User: The target is a histidine kinase/HSP90-like ATPase domain-containing protein.

Target sequence: MDELLSLRVALSPDVMTTVRLATGGLCSLVSLSYDDGEDCKVCVTESLLLLLRGGYASARVAFADGDELSVSVEGDGERGQGAGCEEDEIALALINALARGVVMERRDGAIAKITFTFGKQA

Starting minibinder sequence: NREFEHLLRVLEILKEFVKGMPSREEKERGLRIVEKRLLFLAKEFGVVEEIKKELEKMKEEVLSS

Computed backbone of the complex, before any changes:
Amino acid sequence: MDELLSLRVALSPDVMTTVRLATGGLCSLVSLSYDDGEDCKVCVTESLLLLLRGGYASARVAFADGDELSVSVEGDGERGQGAGCEEDEIALALINALARGVVMERRDGAIAKITFTFGKQA
Amino acid sequence: NREFEHLLRVLEILKEFVKGMPSREEKERGLRIVEKRLLFLAKEFGVVEEIKKELEKMKEEVLSS
């Protein structure tokens, strides 16, 4: 599995927009369908928002190419004060419906990392 | 409009999830969260009024028993 892109980003609205655009470019590069590319952008965005609600000020986003496109979104640094709960359930429901292989890692009871994959077209 | 069609797919997924919530209070909170998310995306794609109409249909369906 080959890493394509790894980003360390502040969790602010403008940076999230930039990450979403980069995600679209990578999805096109690895030949995801249009719908899978749009779904991947949603999953990345929801993961970043989930980490922001959980108290992270920055995150690492990594994309790796293999049999599938693998994506990880991980909180960066110390977790501050977070208030997420109800929105997290909806975000995770959406991620699970759109992506495959969704795994959550928790640290001190809070979600700290979300990973998922998207299949590539033949 | 492919962006609109994609948002309709997202809306349908979230509708089914919210319909599965166990109480009216939880459904109402879920609907507010869904609305916030979809209107944010709809603004970016220029389909806000179209998505507003679909969100009203969703609210009626979810809250009817």
């Amino acid at each position: 599995m080959d890493e394509l892109l790894s980003l360390r980003v502040a969790l602010s609205p403008d940076v999230m927009t930039t990450v979403r655009l980069a995600t679209g470019g990578l999805c096109s590069l690895v030949s995801l369908s249009y719908d899978d590319g749009e779904d991947c952008k949603v999953c990345v965005t929801e993961s970043l928002l989930l980490l922001l609600r959980g108290g992270y000020a920055s995150a690492r986003v990594a994309f790796a190419d293999g049999d599938e496109l693998s994506v990880s979104v991980e909180g960066d640094g110390e977790r501050g004060q977070g208030a997420g709960c109800e929105e997290d359930e909806i975000a995770l429901a959406l991620i699970n419906a759109l992506a495959r292989g969704v795994v959550m890692e928790r640290r001190d009871g809070a979600i700290a990392k979300i990973t998922f994959t998207f299949g590539k077209q033949a | 409009n492919r962006e609109f069609e994609h948002l309709l797919r997202v809306l349908e997924i979230l509708k089914e999830f919210v319909k599965g919530m166990p109480s009216r209070e939880e459904k109402e909170r879920g609907l507010r969260i869904v609305e916030k998310r979809l209107l944010f995306l709809a603004k970016e794609f220029g389909v806000v009024e179209e998505i507003k109409k679909e969100l009203e249909k969703m609210k009626e369906e979810v809250l009817s028993s």

All structures and binding outcomes here are computed, not measured.

The first variant combines M21F and R37H. The binder's loop residue Met21 rests on target Ile90, while its Arg37, in helix 2, forms a salt bridge with target Glu46 near target Arg53. Which way does affinity move?

Expert: Downward, in the prediction. The binder's Phe21 only grazes target Ile90, and its His37 hydrogen-bonds to target Glu46 and touches target Glu87. Losing the salt bridge may outweigh the packing gained elsewhere, though neither replacement is tested alone. The starting design remains the parent, on which the next variant is built.

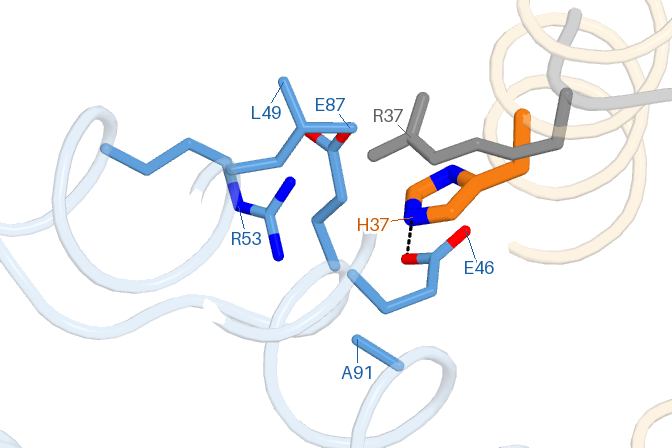
R37H beside target Glu46, Arg53 and Glu87, with the old side chain gray, the new one orange and the target's residues blue. The close-ups each come from a single predicted structure, whose polar contacts are dashed; the text goes by what most predictions agree on, which may be fewer bonds.

User: Binder Lys36, in helix 2, forms a salt bridge with target Glu87. Does K36F improve binding over the parent?

Expert: No, predicted binding declines. Phe36 finds no lasting contact with the target, so the replacement probably gives up a charge pair for nothing in return. The parent keeps its lysine.

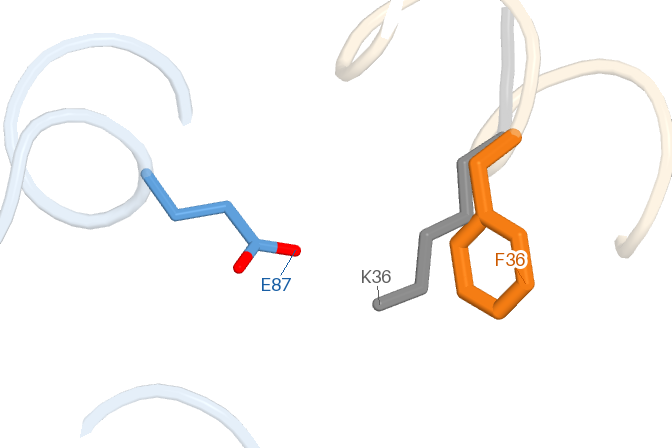
K36F beside target Glu87.

User: Next come H6Y and I13V, in helix 1. Binder His6 lies against target Glu38 and hydrogen-bonds to Asp39, while binder Ile13 touches target Leu94, Ala97 and Leu98. Which direction does binding move?

Expert: Upward, as modelled, and this variant becomes the parent. Tyr6 keeps the histidine's contacts, reaches target Val42 and hydrogen-bonds to the backbone of target Glu38 and Asp39. The smaller Val13 touches only target Ala97, and binder Val34 now meets target Ile90. Tyrosine's longer reach and hydroxyl plausibly help, but the gain belongs to the pair.

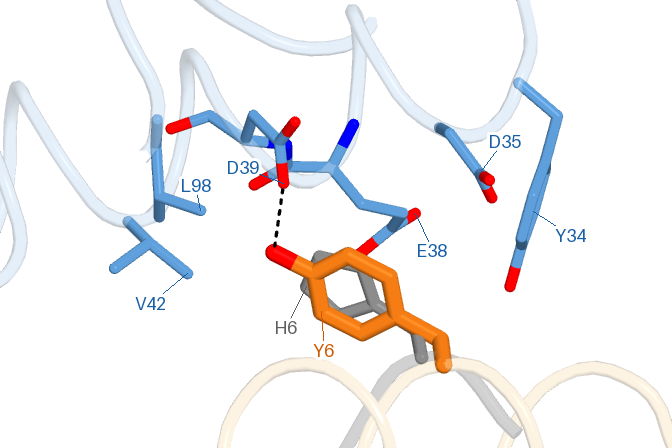
H6Y among target Glu38, Asp39 and Val42.

User: Binder Arg2, at the start of helix 1, leans on target Tyr34. Is R2Y a favourable change?

Expert: No, it is predicted to be strongly unfavourable, and the parent stands. The variant cannot be placed reliably on the target, so there are no new contacts to explain the loss.

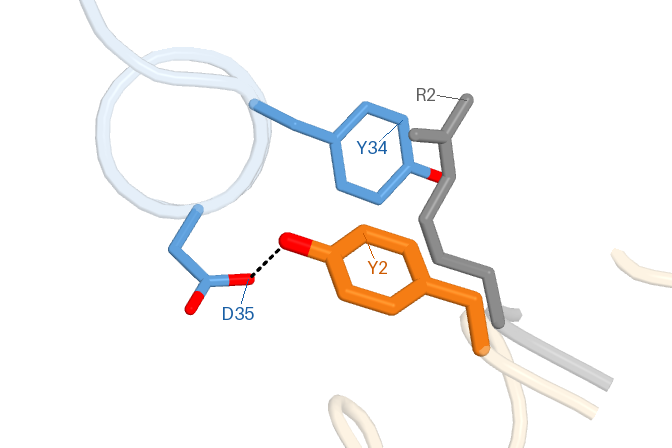
R2Y near target Tyr34 and Asp35.

User: Binder Tyr6 hydrogen-bonds to target Glu38 and Asp39, and binder Phe17, further along helix 1, covers target Glu89, Ile90 and Ala93. Where does affinity go with Y6M and F17K together?

Expert: Sharply downward, by prediction, with no dependable bound arrangement. Methionine cannot reproduce tyrosine's hydrogen bonds, and lysine brings a charge to a partly nonpolar patch. Either could contribute, and neither is kept.

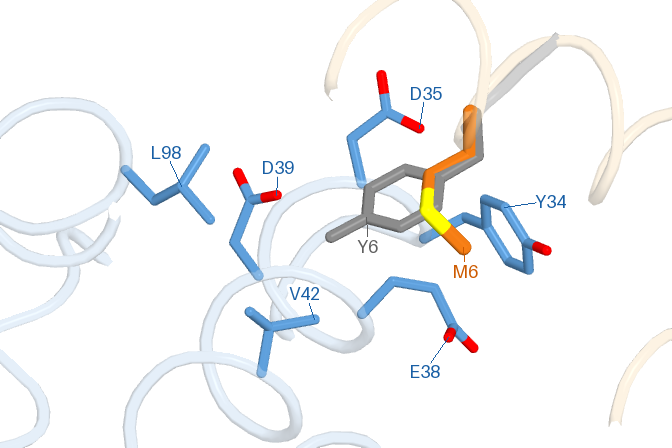
Y6M, with the variant laid onto the parent's pose, near target Glu38, Asp39 and Val42.

User: Binder Glu26, in helix 2, has no consistent contact with the target. Does the E26A variant bind better than the parent?

Expert: No, predicted binding is on a par. Ala26 does not engage the target either, which probably explains why removing the charge matters so little. The parent is unchanged.

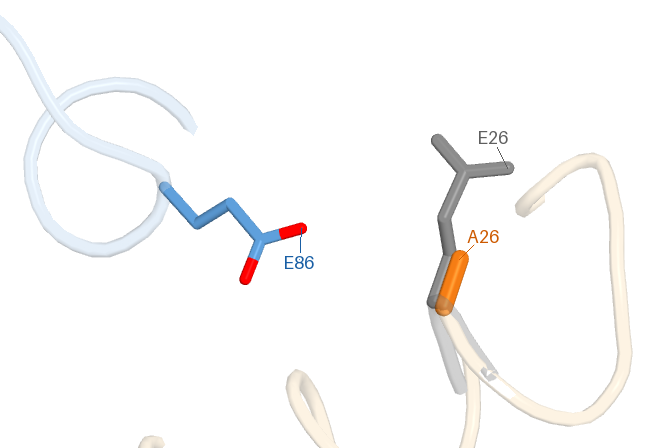
E26A with target Glu86.

User: F17L alters the binder's ring over target Glu89, Ile90 and Ala93, and E44W replaces a helix 2 glutamate paired with target Arg20. Which direction does binding move?

Expert: Steeply downward in the prediction, which leaves the binder's placement uncertain. Exchanging a salt bridge for a bulky tryptophan could be costly, but its effect cannot be separated from the leucine's. Both are dropped.

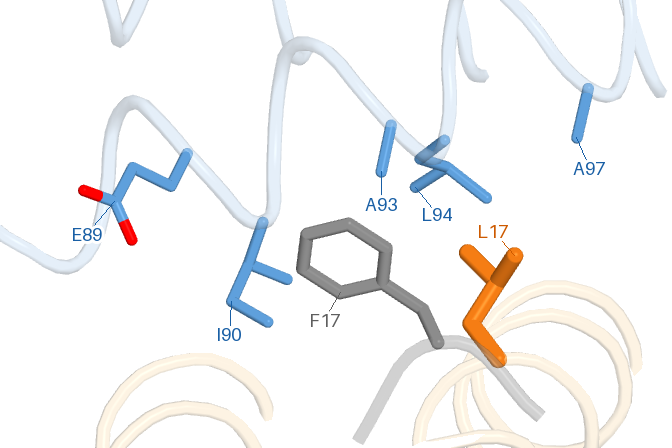
F17L near target Glu89, Ile90 and Ala93.

User: Binder Phe45, in helix 2, just brushes target Glu38. Is F45M favourable when combined with F17N, at that same ring position in helix 1?

Expert: Neutral, as computed, so the parent stays. Met45 settles against target Glu38, while Asn17 only skims target Ile90 and Ala93. Either the ring at binder position 17 contributes little, or the two replacements offset each other.

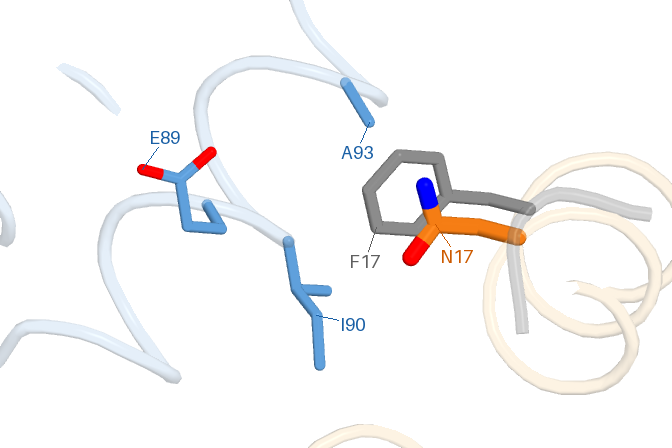
F17N beside target Glu89, Ile90 and Ala93.

User: In the parent, Arg2 touches target Tyr34, and Phe40, in helix 2, lies against target Arg20. Do R2K and F40M improve binding?

Expert: No, binding is expected to be about level, and neither is carried forward. Lys2 still touches target Tyr34, as suits another long, positive side chain. Met40 has no stable contact, suggesting that the ring's packing on target Arg20 is dispensable here.

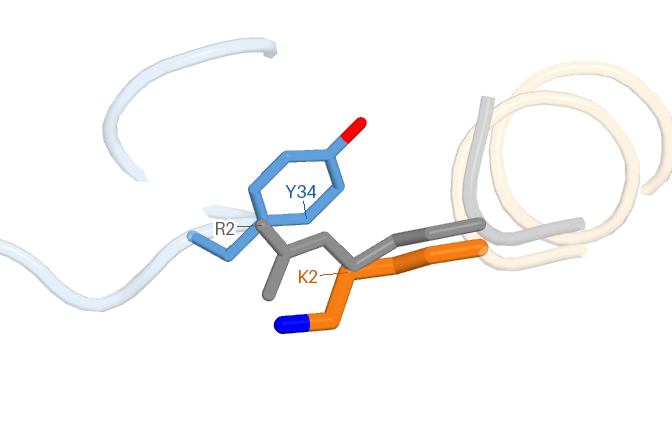
R2K beside target Tyr34.

User: Binder Arg37 now forms salt bridges with target Glu46 and Glu87, close to target Arg53. Which way does affinity go with R37L plus R2Q, at the position facing target Tyr34?

Expert: Downward, the prediction says, so both arginines stay. Gln2 preserves the contact with target Tyr34, and Leu37 reaches target Leu94. That nonpolar contact probably fails to repay the lost salt bridges, although removing the charge at binder position 2 may also matter.

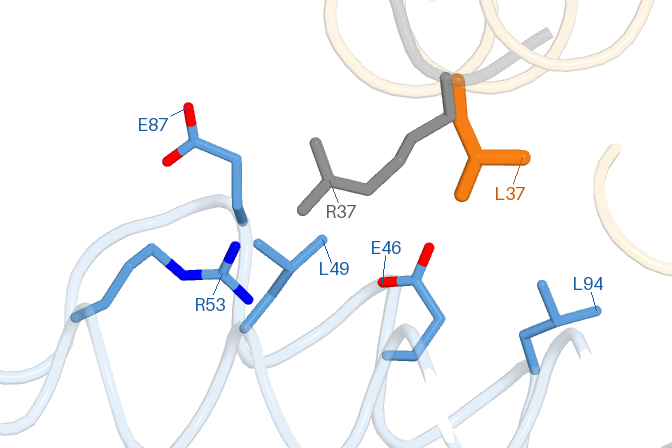
R37L among target Glu46, Arg53, Glu87 and Leu94.

User: R2E changes the binder's contact with target Tyr34, and Y6F changes the residue hydrogen-bonded to target Glu38 and Asp39. Which direction does binding move?

Expert: Far downward, as modelled, and no trustworthy complex emerges. Phenylalanine lacks the hydrogen-bonding hydroxyl, while glutamate adds negative charge near an acidic stretch of the target. Both are plausible causes, and the parent is retained.

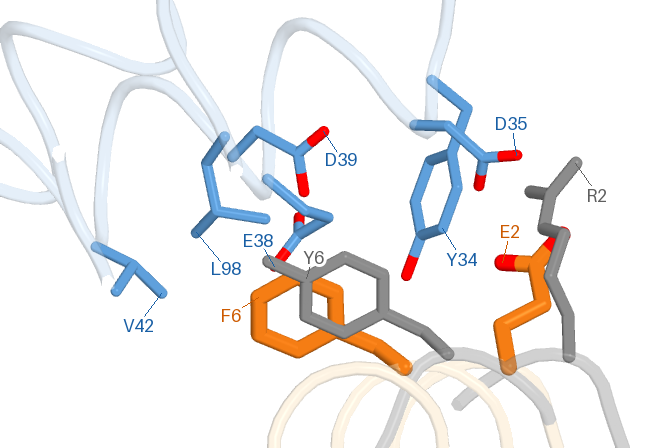
Y6F and R2E near target Tyr34, Asp35, Glu38 and Asp39.

User: Binder Glu5, in helix 1, makes no persistent contact with the target. Is E5R favourable for binding?

Expert: Yes, it is predicted to be favourable, and this variant becomes the parent. Arg5 forms a salt bridge with target Asp35. Reversing the charge likely turns an idle, possibly repelled side chain into one that complements this acidic surface.

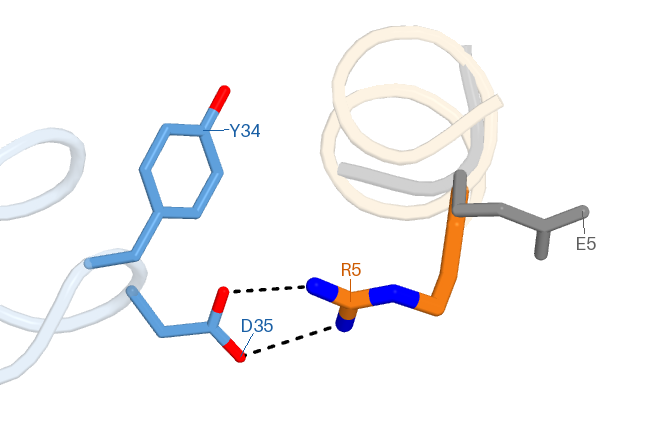
E5R beside target Tyr34 and Asp35.

User: In this parent, Tyr6 nestles against target Asp35, Glu38 and Asp39, with its hydrogen bonds intact. Which way does affinity move with Y6P?

Expert: Downward by a large margin in the prediction, with no well-defined docking. Proline cannot supply those hydrogen bonds and may also distort helix 1. The binder keeps Tyr6.

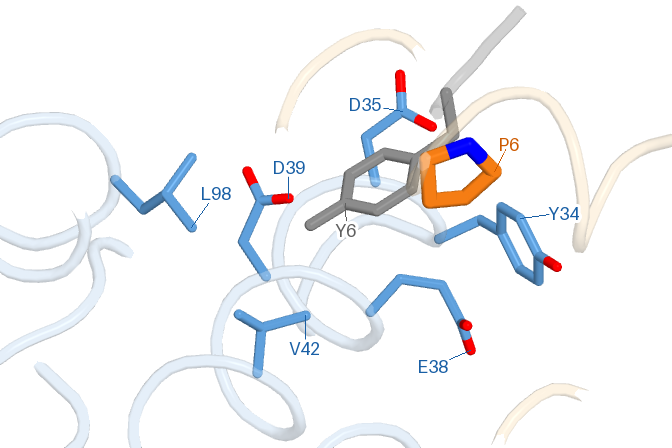
Y6P near target Asp35, Glu38 and Asp39.

User: Y6D replaces that same tyrosine, and K36F replaces a binder lysine that now only grazes target Glu87. Does this pair improve on the parent?

Expert: No, predicted binding falls drastically, and the binder has no reliable position. Asp6 would put a short, negative side chain among the target's carboxylates, where repulsion is likely. K36F is harmful alone in an earlier parent and may add to the loss. Neither is adopted.

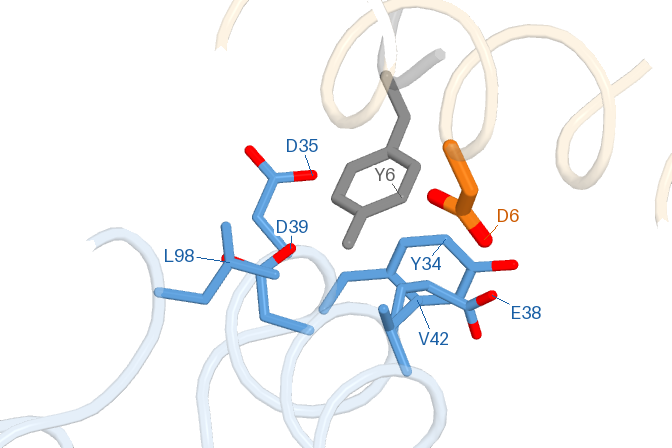
Y6D near target Asp35, Glu38 and Asp39.

User: Binder Arg9, in helix 1, pairs with target Asp35 and Asp39, while binder Leu41, in helix 2, hardly reaches target Val42. Which direction does binding move with R9K and L41Y?

Expert: Upward, as computed, making this the new parent. Lys9 keeps the salt bridge to target Asp39. Tyr41 lies across target Val42 and Thr45 and hydrogen-bonds to target Glu46. The binder's Tyr6 and Val13 gain packing on target Val42 and Leu94, respectively. Its Arg37 loses packing on target Glu46 and the bridge to Glu87, but also leaves the like charge of target Arg53. The new tyrosine may fill underused space, though its share of the gain is not isolated.

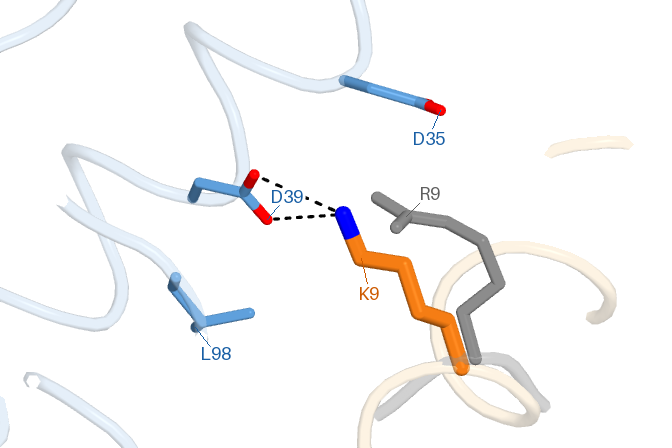
R9K beside target Asp35, Asp39 and Leu98.

User: Binder Tyr41 now meets target Val42, Thr45 and Glu46, and binder Phe45 rests on target Glu38. Is Y41K with F45R favourable?

Expert: No, the prediction is strongly unfavourable, and the parent stands. This happens even though Lys41 forms a salt bridge with target Glu46 and Arg45 forms one with target Glu38. The aromatic packing given up is probably worth more than these charge pairs, which must compete with water.

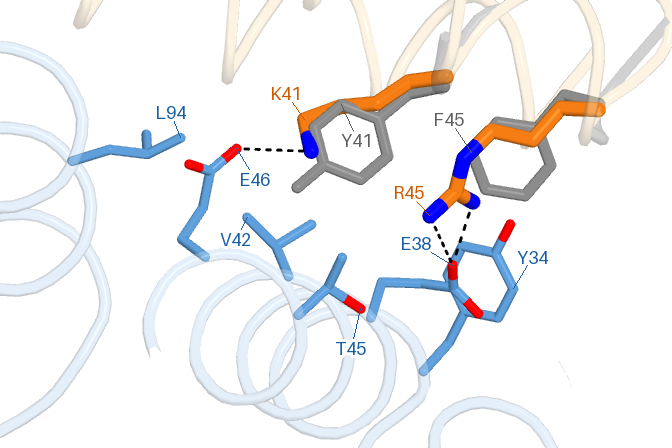
Y41K and F45R among target Glu38, Val42, Thr45 and Glu46.

User: Binder Phe17 still covers target Glu89, Ile90 and Ala93. Where does affinity go with F17Q alone?

Expert: Nowhere; predicted affinity stays about level, and the parent is kept. Gln17 touches only target Ala93, so the ring's broader contact apparently adds little.

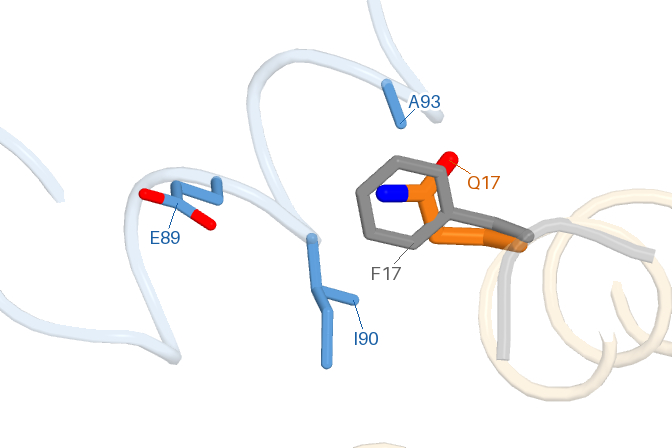
F17Q beside target Glu89, Ile90 and Ala93.

User: Binder Met21, in the loop, shares target Ile90 with that ring. Does combining F17Q with M21F improve binding over the parent?

Expert: No, modelled binding is comparable, and neither replacement is kept. Gln17 again meets target Ala93, and Phe21 takes over the contact with target Ile90. This edge of the interface seems tolerant, which hints that R37H drives the loss in the first variant, although the parents differ.

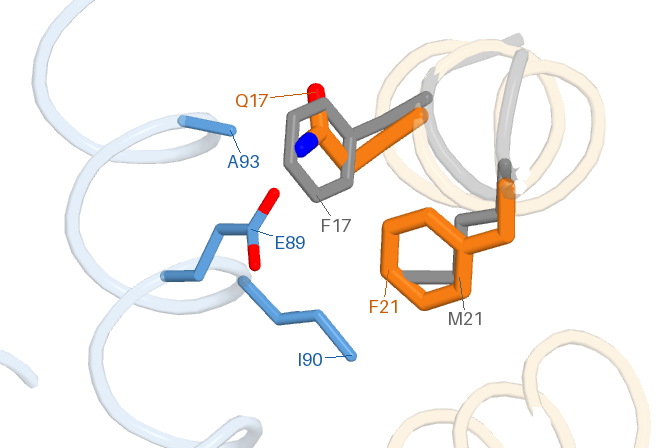
F17Q and M21F beside target Glu89, Ile90 and Ala93.

User: Which design is best overall?

Expert: The parent carrying E5R, H6Y, R9K, I13V and L41Y. It is predicted to bind far better than the starting design, with a confidently modelled interface.

Its sequence: NREFRYLLKVLEVLKEFVKGMPSREEKERGLRIVEKRLLFYAKEFGVVEEIKKELEKMKEEVLSS

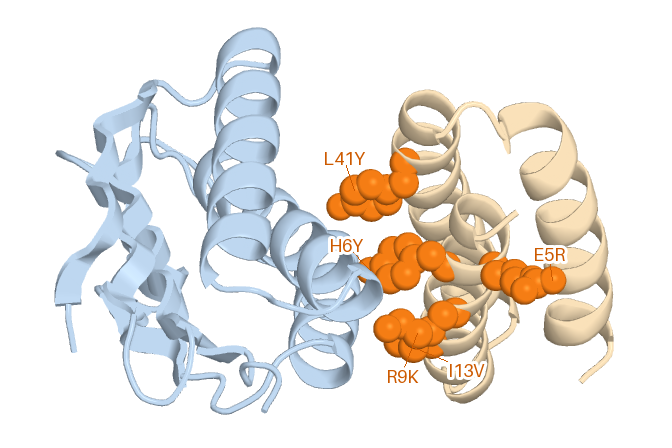
The whole final complex, with the target pale blue, the binder pale orange and the side chains that differ from the start as orange spheres.

User: What does this target want from a binder?

Expert: The predictions favour tyrosines at binder positions 6 and 41, where they combine packing with hydrogen bonds along the target's stretch from Glu38 to Glu46. Each arrives alongside another replacement, but every variant that removes either fares far worse.

They also favour complementary charges: binder Lys9, Arg29, Lys36 and Arg37 face target Asp39, Glu86, Glu87 and Glu46, respectively, and binder Glu44 faces target Arg20. Arginine at binder position 5 helps too, although its bridge to target Asp35 is not among the final design's contacts. The binder's nonpolar Val10, Val13, Leu14, Ile33 and Val34 cover the patch around target Ile90, Leu94 and Ala97, though most are untested. Binder position 17 tolerates glutamine, and position 26 tolerates alanine.

The predictions argue against tyrosine at binder position 2, proline at 6 and phenylalanine at 36. Less directly, paired replacements warn against acidic residues at binder positions 2 and 6, against removing the charges at 37 and 44, and against trading the aromatic rings at 41 and 45 for positive side chains, even when new salt bridges form.